Sequence changes in a nanobody designed against a Pseudomonas Rap1a/Tai family immunity protein

Target, a Rap1a/Tai family immunity protein from Pseudomonas: MKAGIAAVVALVTSLGGANALADGNELLKQCQAMITFIDSDGKEGGGYGPGYCMGVLSGVTSLRGITNPTFPREYQTCLPTPAPPNIQAARIAVKFMKAYPEKLNLDDGLLVLMALQKAFPCKK

Starting nanobody, numbered sequentially along the chain: QVQLQESGGGLVQAGGSLRLSCAVSGIDFSAAVLYWYRQAPGKQRELVAIITLFGLTQYADSAKGRFTISRDNTKNTVYLQMDNLKPEDTAVYYCNAFDPHGDYWGQGTQVTVSS

This is the structural model for those sequences.
Amino acid sequence: MKAGIAAVVALVTSLGGANALADGNELLKQCQAMITFIDSDGKEGGGYGPGYCMGVLSGVTSLRGITNPTFPREYQTCLPTPAPPNIQAARIAVKFMKAYPEKLNLDDGLLVLMALQKAFPCKK
Amino acid sequence: QVQLQESGGGLVQAGGSLRLSCAVSGIDFSAAVLYWYRQAPGKQRELVAIITLFGLTQYADSAKGRFTISRDNTKNTVYLQMDNLKPEDTAVYYCNAFDPHGDYWGQGTQVTVSS
């Protein structure tokens, strides 16, 4: 049992480079698929993308209660009330990522946080 | 006005070491993601190394094991320690800072590695 578990973990870690592609390249692709799905009334896009995109967006927005008080002010976001729908957040993230193709190797969550800050900064 | 000033480039023999520095002003350095890129003559600019505001690092395959990126937030300076240099490392090295508000580039510093 333990030897088998260790071997599985070792295989996962040795292949982890391929599975560590949680970056802007993947997020851009999947959020574009979500936008296409919504804009075509479900006729195009879809599949894996909408769930992936919404998962990252929701994760980042859910952590703002922690990131707003602890991160530099350049990462503090002040969302409108009510909060933007997921499709609006997806369009914001896609616009930001398309503006910075050389930065797409950066972590997807950090890119989303940057995109949201640019769109919804906190006033000083 | 945002300024990135690279230094520490020059001519070095293969197997040698150089330490590049980049002083950054005009932004909150502690909030920036810092990068080193390089561009050899006739080639596309390529990523060399990244250090996030949290201190997490990533390296291009060509740099792993030989180059080390670091940052000193008290001096607003990012560094690239380059060891075991090869002629293939000859390039202009660019410092880059990225935050939610912008993408800021230095002018570059020449590194030349002779065989």

All structures and effects described here are computational predictions, and none has been confirmed by experiment.

Trial 1 combines L56R in CDR2 with H101Y in CDR3, and the variant is predicted to bind more tightly. L56 has no stable partner, whereas R56 forms a salt bridge with target D107. Y101 rests against target E74, as the histidine did. Elsewhere, binder I50 gains contact with target N105 and binder Y37 loses its hydrogen bond to target K103. The new charge pair is a plausible source of the gain, although neither change is tested alone. Both enter the parent sequence.

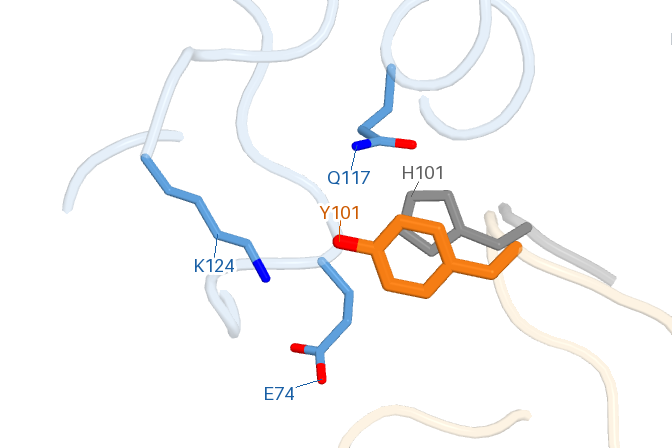
H101Y near target E74, Q117 and K124, with the old side chain in gray, the new one in orange and target residues in blue. These views use one predicted model apiece and draw its polar contacts as dashes; a bond that most other predictions lack is treated as absent in the text.

In trial 2, F98S and P100D in CDR3 sharply lower computed binding. In the parent sequence, F98 lies among target F96, Y100, K103, L106 and M114, and P100 meets target E74, Y75, M114 and Q117. The variant cannot be placed reliably. Both changes put polar groups in largely hydrophobic surroundings, and the aspartate may also repel E74. Neither is kept.

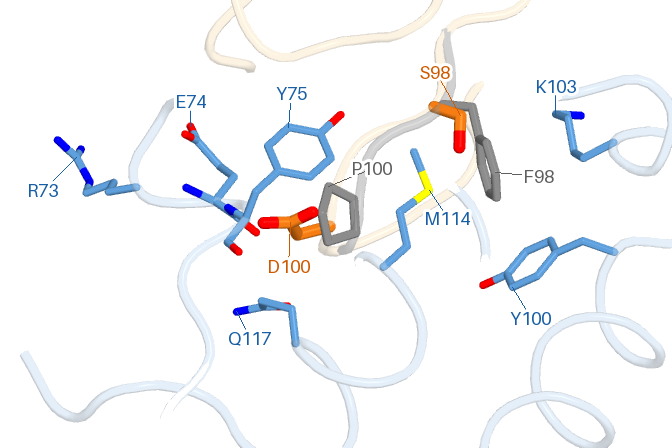
P100D and F98S overlaid on the earlier pose, near target E74, Y75, Y100, K103 and M114.

Trial 3 makes the single CDR3 change N96Y, and predicted affinity falls steeply. N96 accepts a hydrogen bond from target K103, but the tyrosine variant has no dependable binding mode. The ring is probably too large to reproduce this short polar contact, and N96 stays.

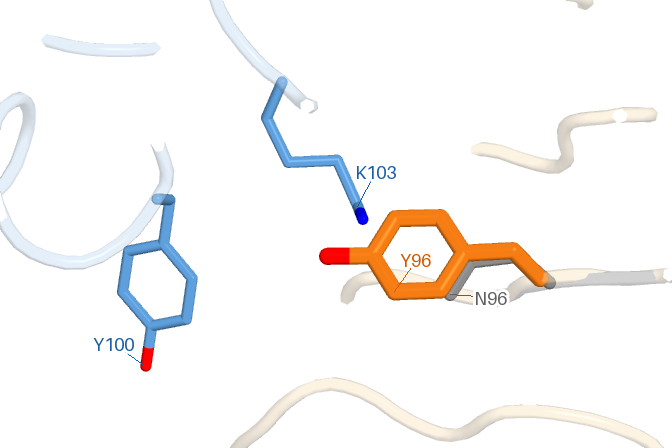
N96Y overlaid on the earlier pose, beside target Y100 and K103.

With F98Y and D99Y in trial 4, the nanobody is predicted to bind much more weakly. F98 is closely surrounded by target side chains, while D99 only grazes target Y75 and M114. The variant's placement is uncertain. An added hydroxyl at 98 or a bulky ring at 99 could crowd this part of CDR3, and both are discarded.

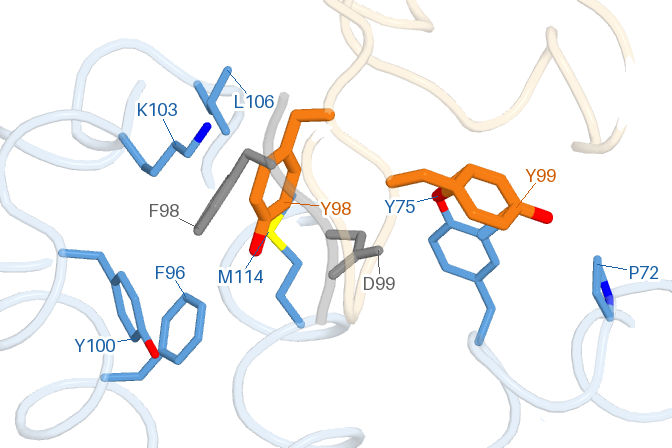
F98Y and D99Y with target Y75, F96, Y100, K103, L106 and M114.

Trial 5 introduces F54Y in CDR2, which is predicted to boost binding. F54 contacts target F71, whereas Y54 lies against target L110 and hydrogen-bonds to target D107. Tyrosine appears to suit this boundary between nonpolar and acidic surface, offering a ring to the leucine and a hydroxyl to the carboxylate. Y54 joins the parent sequence.

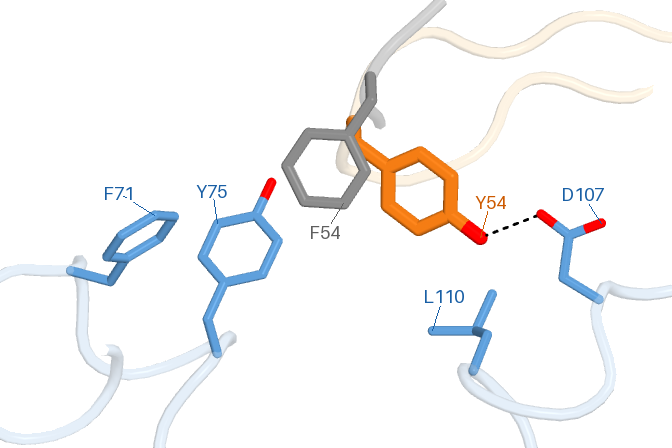
F54Y with target F71, Y75, D107 and L110.

Trial 6 pairs I50P in CDR2 with Y101S in CDR3, and computed binding goes down. In the current parent sequence, Y101 hydrogen-bonds to the backbone of target Q117, while S101 makes no lasting contact. I50 brushes target N105 and L106, and P50 brushes only N105. Serine is probably too short to reach the target, though proline may also disturb its strand. The pair is dropped.

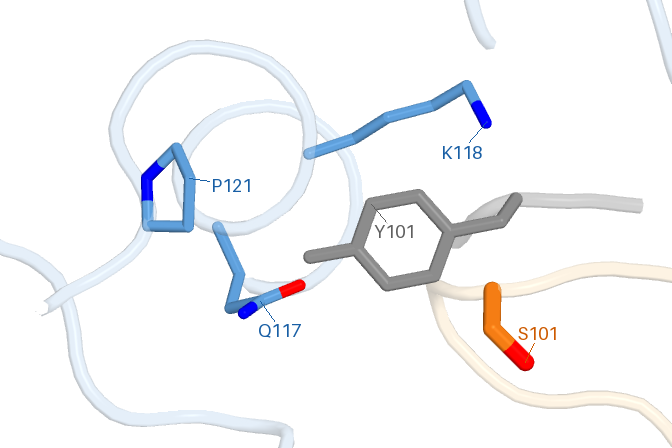
Y101S near target Q117, K118 and P121.

V33E in CDR1, the only change in trial 7, is predicted to diminish binding greatly. V33 sits against target L106, and the glutamate variant finds no well-defined position. Burying a charge against leucine is a likely cause, so V33 is retained.

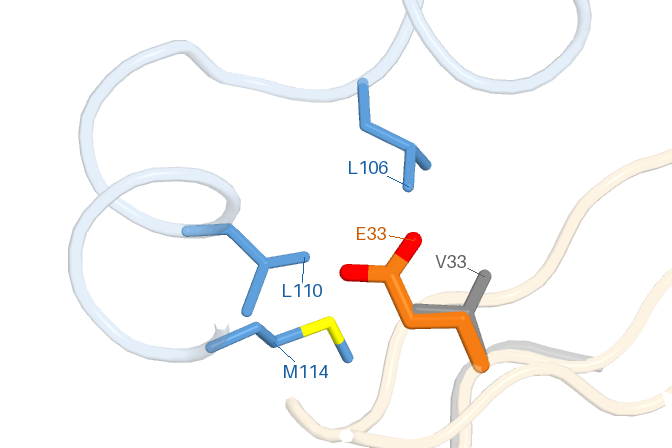
V33E overlaid on the earlier pose, facing target L106, L110 and M114.

In trial 8, Y54H in CDR2 and D103S in CDR3 make predicted affinity fall markedly. Y54 links target D107 and L110, and binder D103 forms a salt bridge with target K103 despite lying near the like charge of target E102. The variant's binding mode is unresolved. Histidine may not span the same partners and serine cannot form the salt bridge, so either could be responsible. Neither is adopted.

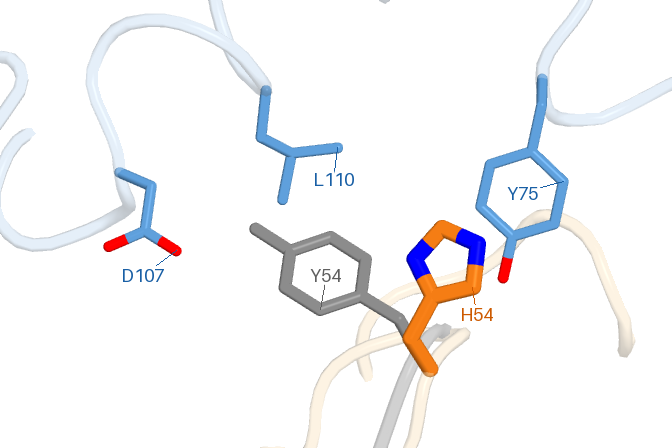
Y54H overlaid on the earlier pose, near target Y75, D107 and L110.

Trial 9 combines Y54M with F98W, and computed binding goes down substantially. No reliable complex emerges. Methionine lacks the hydroxyl that Y54 offers target D107, and tryptophan may overfill the space F98 occupies beside target F96, L106 and M114. The parent sequence is unchanged.

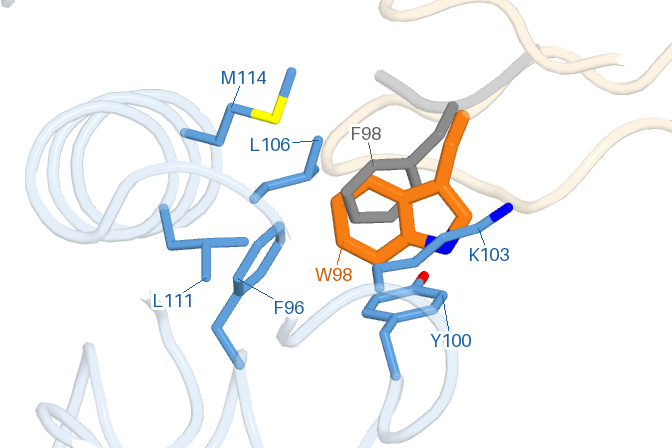
F98W overlaid on the earlier pose, among target F96, Y100, K103, L106, L111 and M114.

The trial 10 variant, with V33Y and Y35D in CDR1, is predicted to bind far more weakly. V33 normally meets target L106 and Y35 lies along target K103, but the variant's orientation is uncertain. Tyrosine may be too large at 33, and aspartate at 35, although opposite in charge to the lysine, gives up the ring that supports it. Both are rejected.

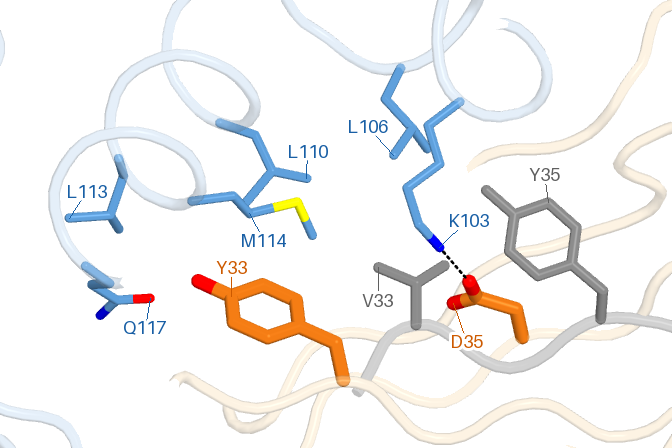
V33Y and Y35D with target K103, L106, L110 and M114.

Trial 11 makes Y35L in CDR1 and N96G in CDR3, and predicted affinity drops heavily. Both original residues engage target K103, Y35 through its ring and N96 through a hydrogen bond. The variant has no trustworthy placement, perhaps because the lysine loses both forms of support together. Y35 and N96 remain.

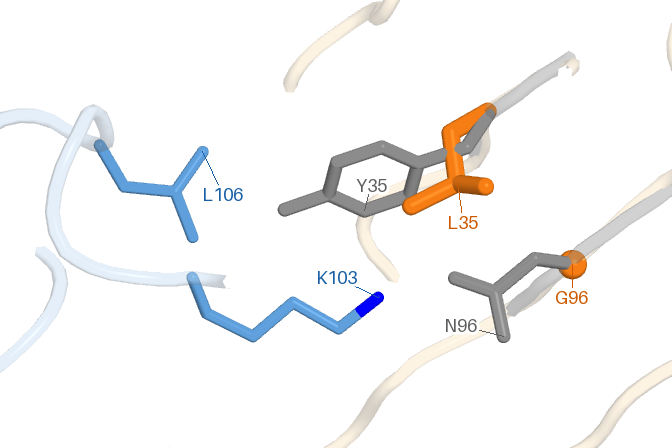
Y35L and N96G overlaid on the earlier pose, near target K103 and L106.

In trial 12, S30D in CDR1 and F98L are predicted to diminish binding severely. S30 has no regular target partner, so the loss of the F98 ring is the more obvious suspect. Leucine may fill its site incompletely, but the variant cannot be positioned with confidence and the added charge could also matter. Neither change is carried forward.

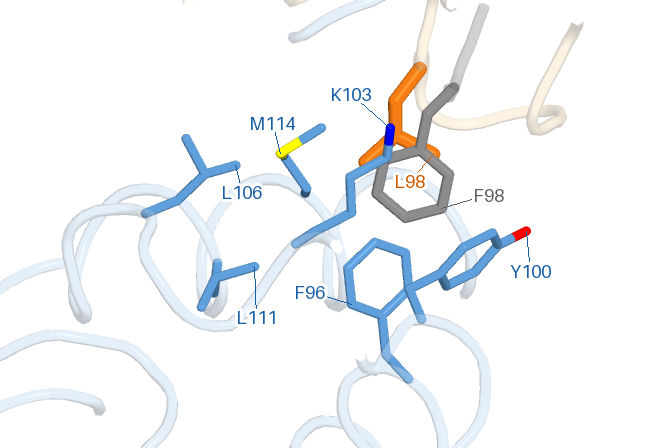
F98L among target F96, Y100, K103, L106, L111 and M114.

Computed binding goes down sharply in trial 13, which combines Q58H in CDR2 with G102F in CDR3. Q58 hydrogen-bonds to the backbone of target N105, and G102 only skims target Y100. The variant's position is poorly defined. Histidine may miss the hydrogen bond, or phenylalanine may strain a loop that needs glycine. Both are set aside.

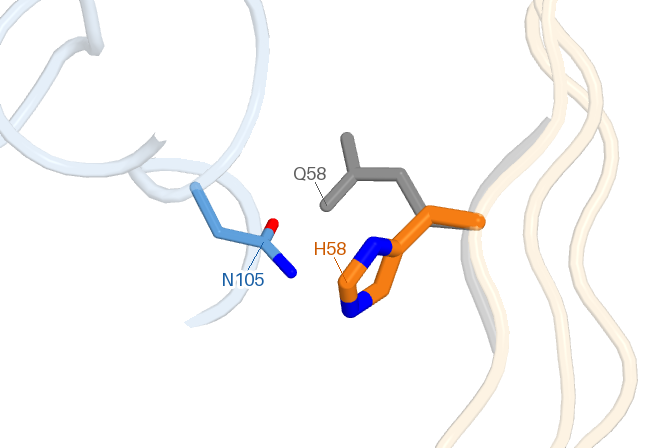
Q58H overlaid on the earlier pose, beside target N105.

Trial 14 introduces R56K and D99W, and the nanobody is predicted to bind much more weakly. R56 lies against target D107 and forms a salt bridge with it, while D99 has only marginal contact with target M114. No convincing complex is obtained. Lysine preserves the charge but not arginine's broad, flat end, and tryptophan may crowd CDR3, as tyrosine may have done in trial 4. The parent sequence stands.

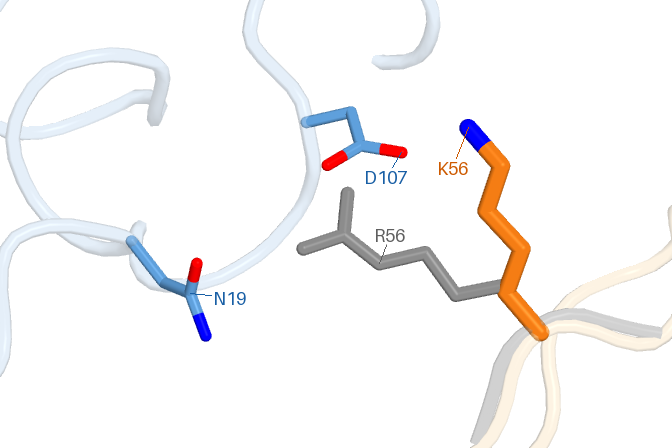
R56K overlaid on the earlier pose, near target N19 and D107.

With D28Y in CDR1 and T57I in CDR2, in trial 15, predicted affinity rises. D28 places a negative charge close to target E74. Y28 instead lies against target F71, P72 and Y75 and makes a backbone hydrogen bond with Y75. Neither residue at 57 holds a target contact, so the gain probably comes from exchanging repulsion for ring contacts at 28. Both changes pass into the parent sequence.

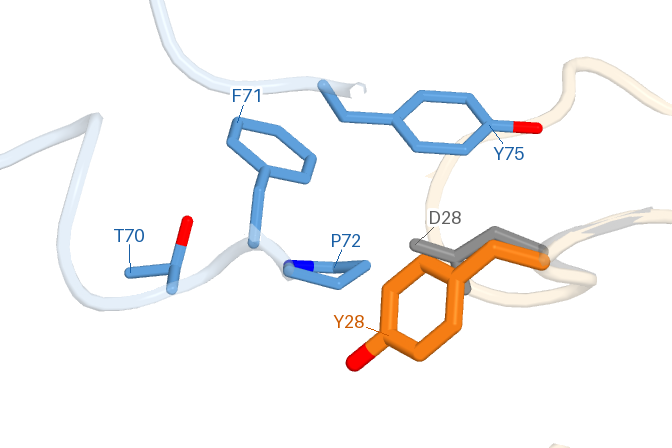
D28Y near target T70, F71, P72 and Y75, with the old binder overlaid on the new pose.

Trial 16 pairs Y28T with T52G in CDR2, and computed binding goes down by a wide margin. T28 still meets target P72 and Y75 but loses F71 and the backbone hydrogen bond. G52 gives up the light contact of T52 with target L106 and L110, and binder Y54 loses its hold on target D107 and L110. A smaller side chain at 28 and a looser CDR2 may both contribute. Neither change is kept.

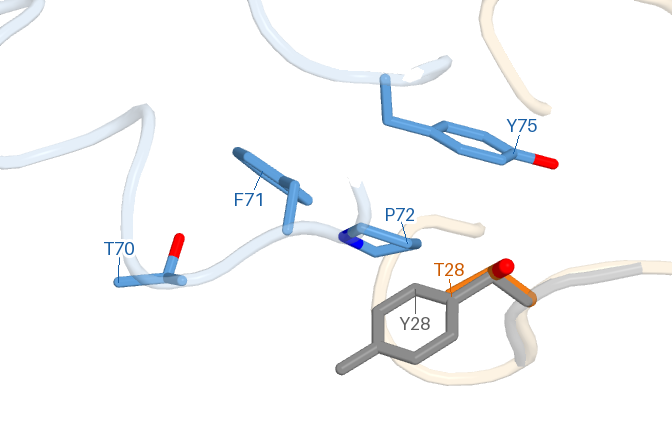
Y28T with target T70, F71, P72 and Y75.

In trial 17, G55R and I57V in CDR2 leave predicted affinity essentially unchanged. Neither position engages the target consistently before or after, and a new contact between binder T52 and target L110 brings no evident benefit. The parent sequence is retained.

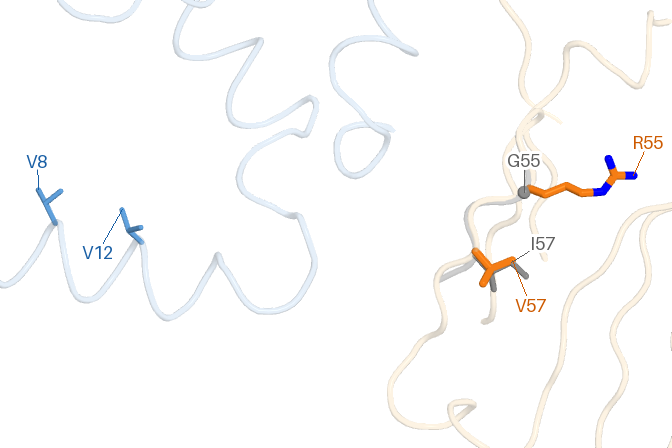
I57V and G55R with target V8 and V12.

Trial 18 combines V33T in CDR1 with L53K in CDR2 and is predicted to diminish binding strongly. V33 contacts target L106, and L53 contacts target F71 and L110. The variant has no dependable orientation, plausibly because a hydroxyl and a charge now face nonpolar surface. Both are discarded.

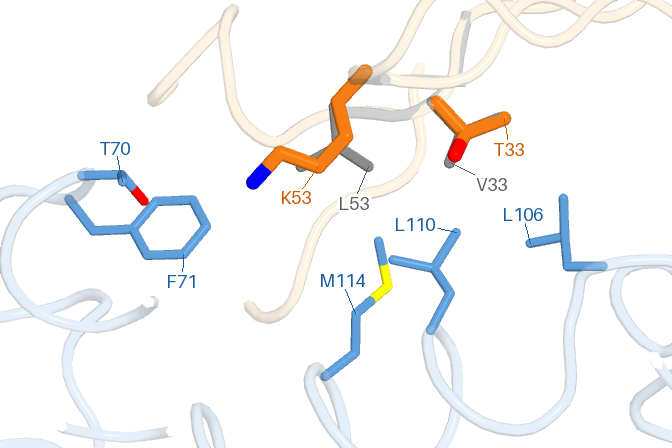
L53K and V33T overlaid on the earlier pose, near target F71, L106, L110 and M114.

The best design overall is that of trial 15, carrying D28Y, F54Y, L56R, T57I and H101Y. It has a confidently modelled interface and is predicted to bind far more tightly than the starting nanobody.

Final sequence: QVQLQESGGGLVQAGGSLRLSCAVSGIYFSAAVLYWYRQAPGKQRELVAIITLYGRIQYADSAKGRFTISRDNTKNTVYLQMDNLKPEDTAVYYCNAFDPYGDYWGQGTQVTVSS

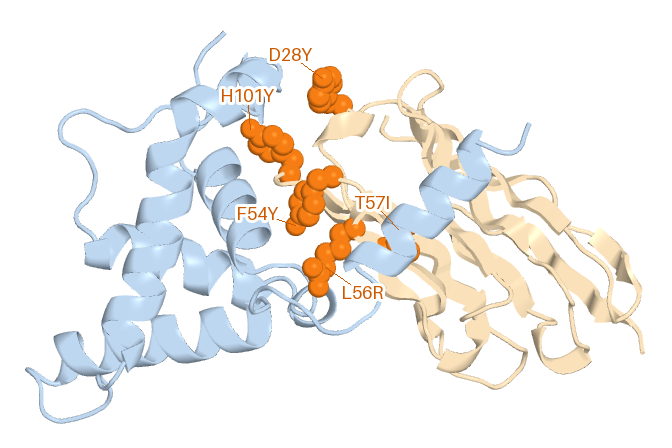
The final complex, with the target in pale blue, the binder in pale orange and side chains that differ from the start as orange spheres.

The predictions favor a binder that covers this target's hydrophobic surface with closely fitting nonpolar side chains. Binder F98 sits among target F96, Y100, L106 and M114, V33 meets target L106, L53 meets target F71 and L110, and P100 lies against target Y75 and M114. Every variant altering F98 fares poorly, although each also carries another change. Tyrosines are favored around this core, at 28 against target F71, P72 and Y75, at 54 between target D107 and L110, and at 101 beside target E74 and Y75.

The target's charged residues call for matched partners. Target D107 pairs with binder R56 and the Y54 hydroxyl, while target K103 is held by the ring of binder Y35, the amide of N96 and the carboxylate of D103. Binder positions 55 and 57 appear tolerant. The predictions argue against charge at 33 and a large ring at 96 and, less directly, against acidic residues near target E74, polar replacements in the hydrophobic core and bulky side chains at 99.